Researcher: The target is a transporter associated domain-containing protein from Eubacteriales.

Target sequence: EEDSIIKCEDNSYIVDGKVLIEDISEFLYIDIEDEHIDTIGGWAYAQLDSYPKVNDKFTYKNYEFTILKCNRKRINKLLIKNLSDK

Starting nanobody, numbered sequentially along the chain: EVKLVESGGGLVQPGGSLRLSCAASGSIVSILEMGWYRQTPGKQRDLVADIFIIGFANYGDSVKGRFTISRDNTKNTVYLQMNSLKPEDTAVYYCYGADEDDREYWGQGTQVTVSS

Computed backbone of the complex, before any changes:
Amino acid sequence: EEDSIIKCEDNSYIVDGKVLIEDISEFLYIDIEDEHIDTIGGWAYAQLDSYPKVNDKFTYKNYEFTILKCNRKRINKLLIKNLSDK
Amino acid sequence: EVKLVESGGGLVQPGGSLRLSCAASGSIVSILEMGWYRQTPGKQRDLVADIFIIGFANYGDSVKGRFTISRDNTKNTVYLQMNSLKPEDTAVYYCYGADEDDREYWGQGTQVTVSS
């Protein structure tokens, strides 16, 4: 049993891939938009040049996204880290 | 069929240490997430610690700084080092795992008792 978004240390979050991009966009106060993709896992998949592998990383705005769990078809869990120091 | 086997529980005095182990056997798929939850009678299971195959670990607030989770990916085994144990840590500790298709696996639990 896990919440869809779990706050961790160092301004990072574990996020379920099924979380809607509108929900995570509101939570992180950034704009993530796509005409055809509804989930953050699907959106993250589209940001990669090939099918996802665990530990793949990319940056969007001030956040670094790391693949924590995936299979060939979907990203199940992401680590999202705020790169901004406070 | 994946089977999780826990070991290392027992009785210990306050301030003491225990190390739990949990081995996954029978798996032909990657177990991408492993960890422990604990439960006391009358309460919900609480996350103790969780670790992903890439090595990122997450801890429950009440155990941060005292417990350390680690895993050996070649053995599909997760370890929980529990230091500075308190009576409040008394619980049944359940090993947990999830594979790449989000199938969840649970051990049968091991009792940890912290008492004088």

The structures and binding effects here are a model's computed estimates, not measurements.

What happens with L to F at binder position 32, in CDR1?

Modeller: It is predicted to impair binding. L32 rests against the target's K69, whereas the variant cannot be placed reliably. A rigid ring may fit poorly beside that lysine. The starting design remains the template, the best so far on which each substitution is made.

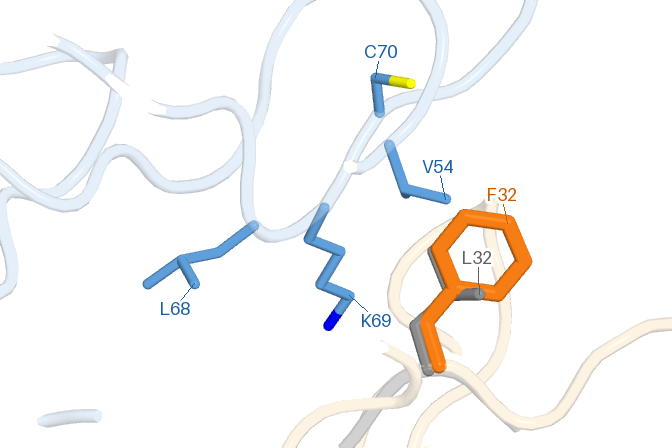
L to F at position 32 near target V54, L68, K69 and C70, with the old side chain gray, the new one orange and target residues blue. These views use one predicted model apiece and draw its polar contacts as dashes; a bond that most other predictions lack is treated as absent in the text.

Researcher: And Y to P at position 96, in CDR3?

Modeller: Computed binding is essentially unchanged, so the template stays. Neither residue makes a lasting contact with the target. Elsewhere, framework K64 loses its salt bridge to target E9, with little apparent cost.

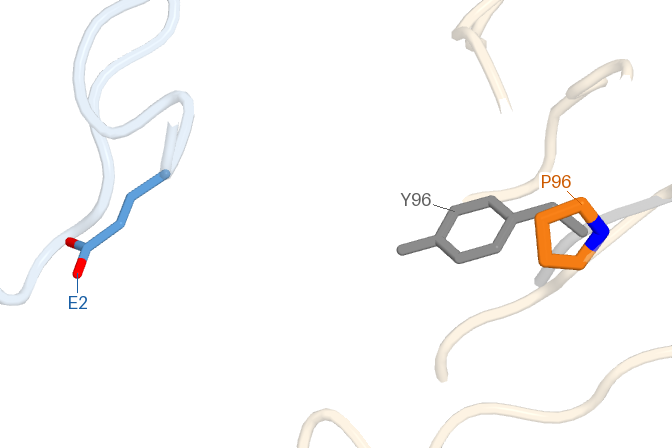
Y to P at position 96, with target E2.

Researcher: What about E to Q at position 33, in CDR1?

Modeller: It scores level with the template and is not adopted. E33 forms salt bridges with target K69 and K77. Neutral glutamine gives those up but still lies against K69 and hydrogen bonds to it, which may compensate. Binder K64 again loses its bridge to E9.

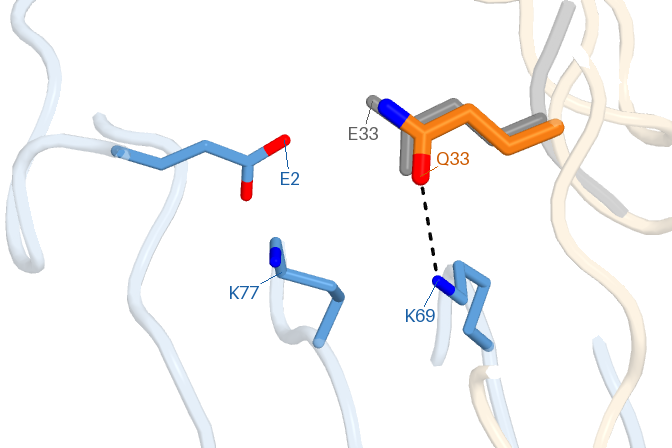
E to Q at position 33, with target E2, K69 and K77.

Researcher: How does D to G at position 99, in CDR3, fare?

Modeller: Computed binding goes down. D99 only grazes target K69, yet with glycine no dependable pose emerges. Added flexibility or the loss of negative charge could unsettle the loop.

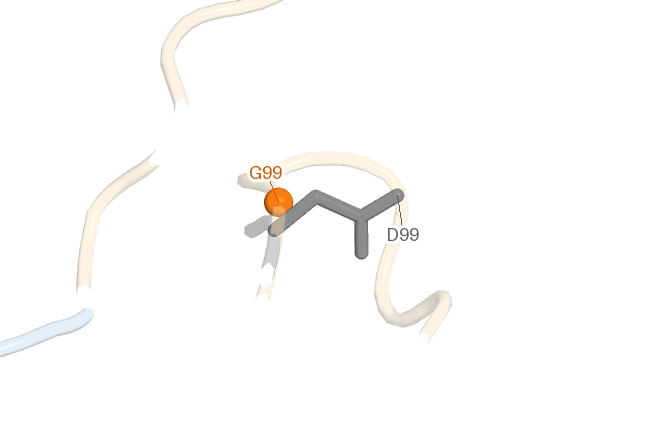
D to G at position 99, with no target residue close enough to draw.

Researcher: Take F to L at position 52, in CDR2.

Modeller: That scores far below the template. F52 lies against target I14, L68 and K69, and with leucine the binder's placement becomes uncertain. Leucine is also hydrophobic, so the ring's size and flat shape probably matter.

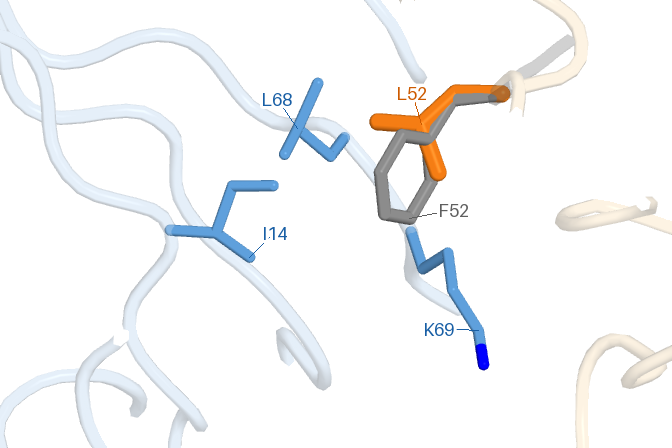
F to L at position 52, laid onto the earlier design's pose, with target I14, L68 and K69.

Researcher: What does F to Y at position 56, in CDR2, do?

Modeller: It is predicted to improve binding, and becomes the template. Both rings cover target C8, I14 and L79, a hydrophobic patch on the strands. Tyrosine adds a hydroxyl, but the contacts are the same and do not explain the gain.

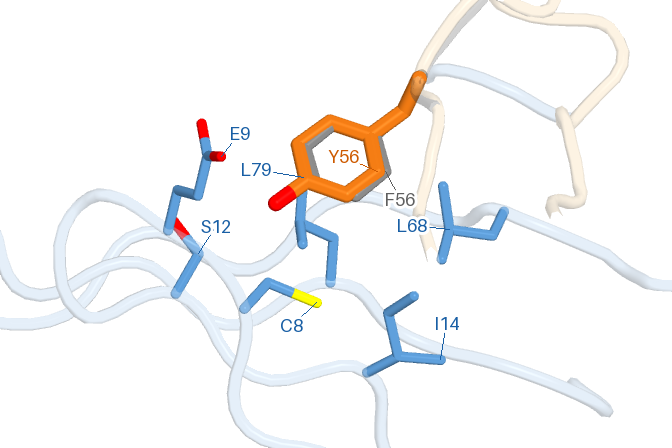
F to Y at position 56, with target C8, E9, S12, I14, L68 and L79.

Researcher: And A to S at position 98, in CDR3?

Modeller: Computed binding goes up, so S98 joins Y56 in the template. Alanine hardly reaches target K69, while serine hydrogen bonds to it, offering a polar partner with little added bulk. Binder Y56 also gains a hydrogen bond to target D10, so the benefit may come from both places.

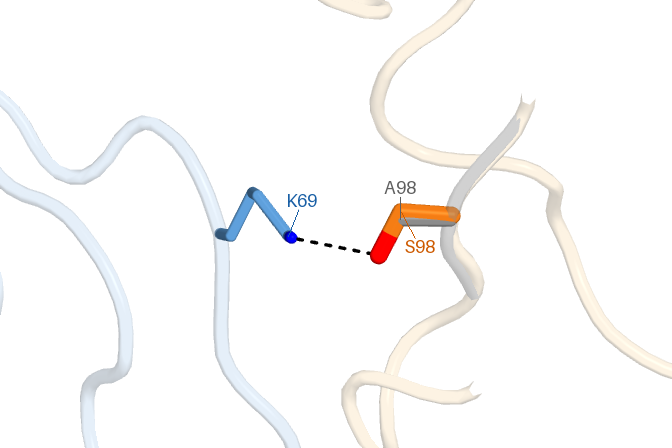
A to S at position 98, with target K69.

Researcher: What about S to Y at that same position?

Modeller: It is predicted to impair binding severely. Serine's hydrogen bond to target K69 gives way to a complex with no trustworthy pose. Tyrosine has a hydroxyl too, but its ring probably needs more room than this site offers.

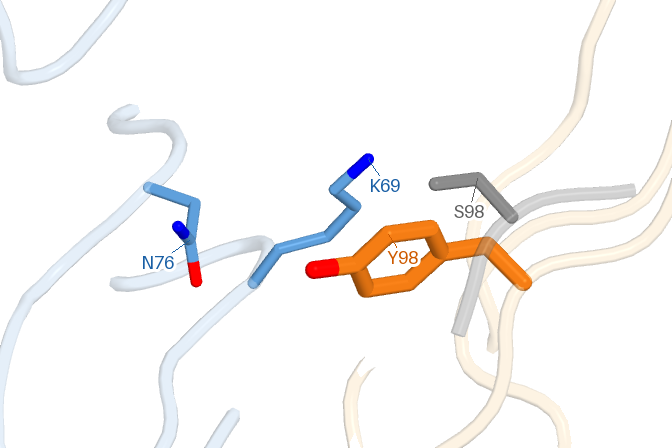
S to Y at position 98, with target K69 and N76.

Researcher: How about Y to L at position 56?

Modeller: The variant scores below the template. Leucine keeps target I14 and L79 and picks up L68, but loses C8 and the hydrogen bond to D10. Binder N58 also leaves I14. A shorter, nonpolar side chain seems unable to span the patch and reach the neighbouring loop.

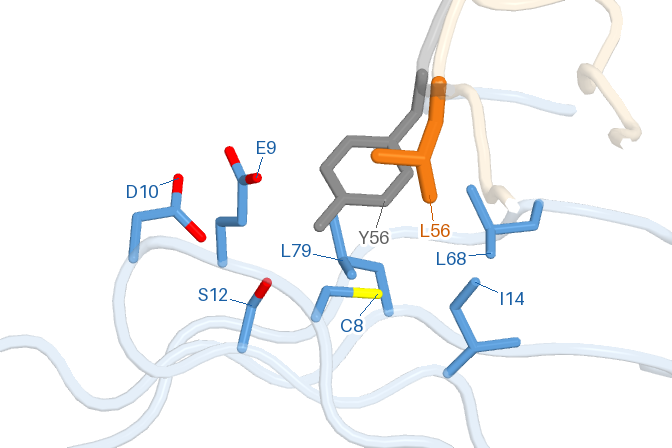
Y to L at position 56, with target C8, E9, D10, S12, I14, L68 and L79.

Researcher: And D to S at position 99?

Modeller: Binding is predicted to weaken. Aspartate's faint contact with target K69 disappears, as do binder E33's packing on K69, D101's hydrogen bond to N71 and D102's salt bridge to K69. Since glycine also falls short, aspartate may help organize its neighbours or supply useful charge near the lysine.

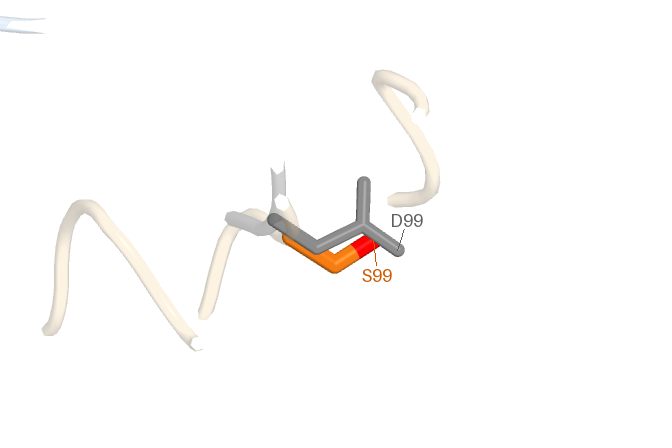
D to S at position 99, with no target residue near enough to show.

Researcher: What comes of I to M at position 53, in CDR2?

Modeller: Computed binding holds about steady, and the template keeps isoleucine. I53 touches target V54, whereas methionine finds no consistent partner. That small hydrophobic contact appears to contribute little.

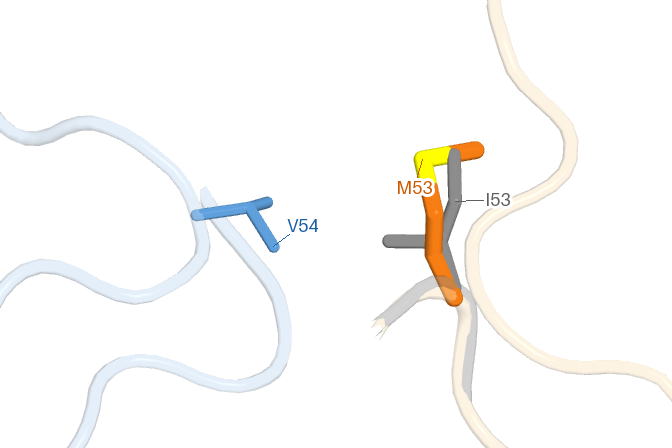
I to M at position 53, with target V54.

Researcher: Consider E to Y at position 100, in CDR3.

Modeller: Computed binding drops sharply. E100 makes a backbone hydrogen bond to target N71, and the tyrosine variant has no convincing pose. A backbone bond does not directly need glutamate, so the ring may disturb the loop, or the lost charge may matter.

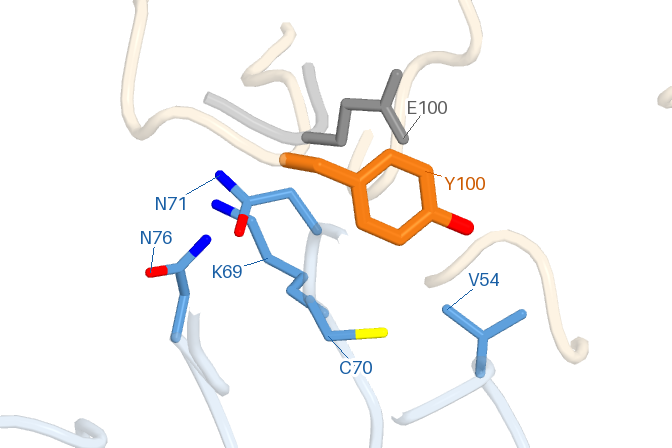
E to Y at position 100, laid onto the earlier design's pose, with target V54, K69, C70, N71 and N76.

Researcher: What about Y to I at position 56?

Modeller: This is predicted to impair binding. Isoleucine contacts target L68 and L79 but gives up C8, I14 and the D10 hydrogen bond. Binder E33 and F52 also stop packing on K69, and N58 on I14. As with leucine, a branched side chain seems a poor stand-in for the ring.

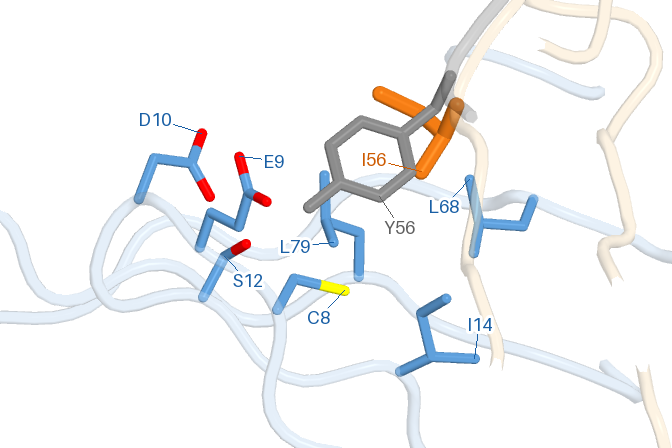
Y to I at position 56, with target C8, E9, D10, S12, I14, L68 and L79.

Researcher: And F to L at position 52, now with Y56 and S98 present?

Modeller: It again scores far below the template. Phenylalanine's packing on target I14, L68 and K69 is replaced by an uncertain pose. The gains elsewhere apparently cannot make up for this ring.

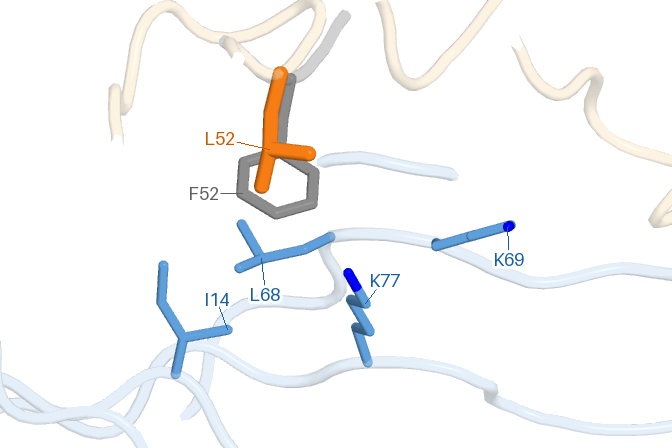
F to L at position 52, with target I14, L68, K69 and K77.

Researcher: How does D to T at position 101, in CDR3, compare?

Modeller: Computed binding goes down. D101 hydrogen bonds to target N71, but threonine makes no stable contact, and binder D102 stops packing on N76. Threonine's hydroxyl may lack the reach or geometry of the carboxylate.

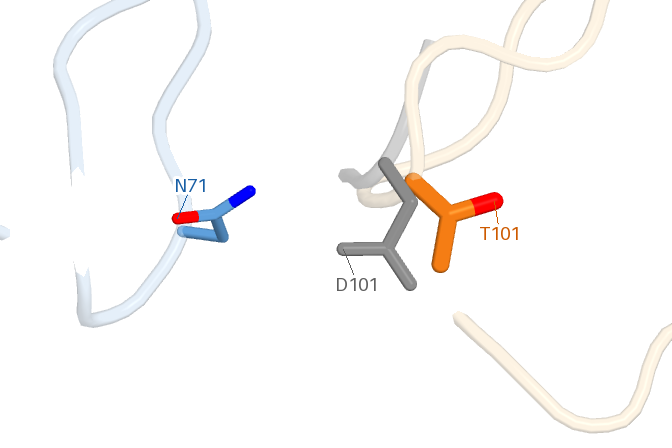
D to T at position 101, with target N71.

Researcher: And N to Y at position 58, in CDR2?

Modeller: It scores above the template and is carried forward. Asparagine touches target I14, while tyrosine covers both I14 and I6. Its broad ring plausibly buries more of the hydrophobic strand surface beside binder Y56.

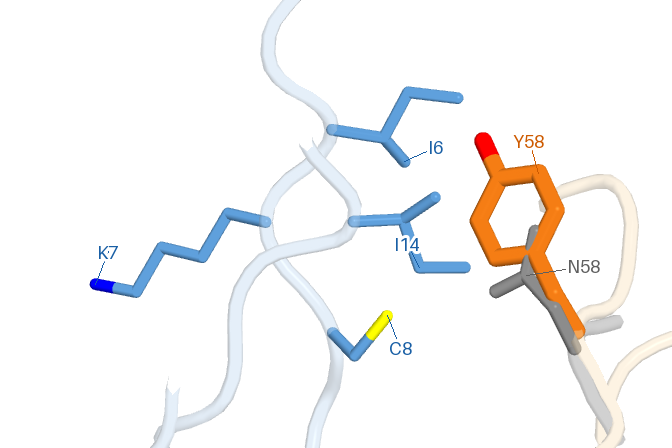
N to Y at position 58, with target I6, K7, C8 and I14.

Researcher: Which design is best overall?

Modeller: The one combining F to Y at 56, A to S at 98 and N to Y at 58. Its predicted binding is far better than the starting design's, with moderate confidence in the modelled interface.

Final sequence: EVKLVESGGGLVQPGGSLRLSCAASGSIVSILEMGWYRQTPGKQRDLVADIFIIGYAYYGDSVKGRFTISRDNTKNTVYLQMNSLKPEDTAVYYCYGSDEDDREYWGQGTQVTVSS

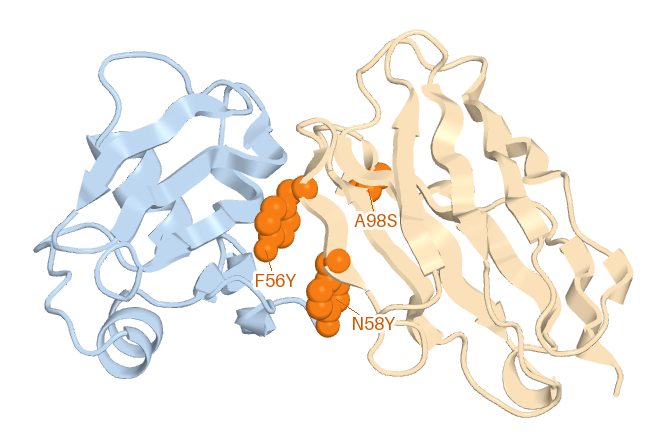
The whole final complex, with the target pale blue, the binder pale orange and side chains that differ from the start as orange spheres.

Researcher: What does this target want from a binder?

Modeller: The predictions favor CDR2 rings over the target's hydrophobic strands: F52 on I14, L68 and K69; Y56 on C8, I14 and L79, with a hydrogen bond to D10; and Y58 on I6 and I14.

Around target K69, N71 and N76, they favor a polar, acidic CDR3. That means a small serine at 98 bonding to K69, with D99, E100 and D101 retained. Binder D102 adds a salt bridge to K69, though its importance is untested. Position 33 tolerates glutamine, 53 methionine and 96 proline, without predicted gain.

The changes to avoid, on these predictions, are leucine at 52, leucine or isoleucine at 56, bulky rings at 32, 98 or 100, and small neutral replacements for the aspartates at 99 and 101.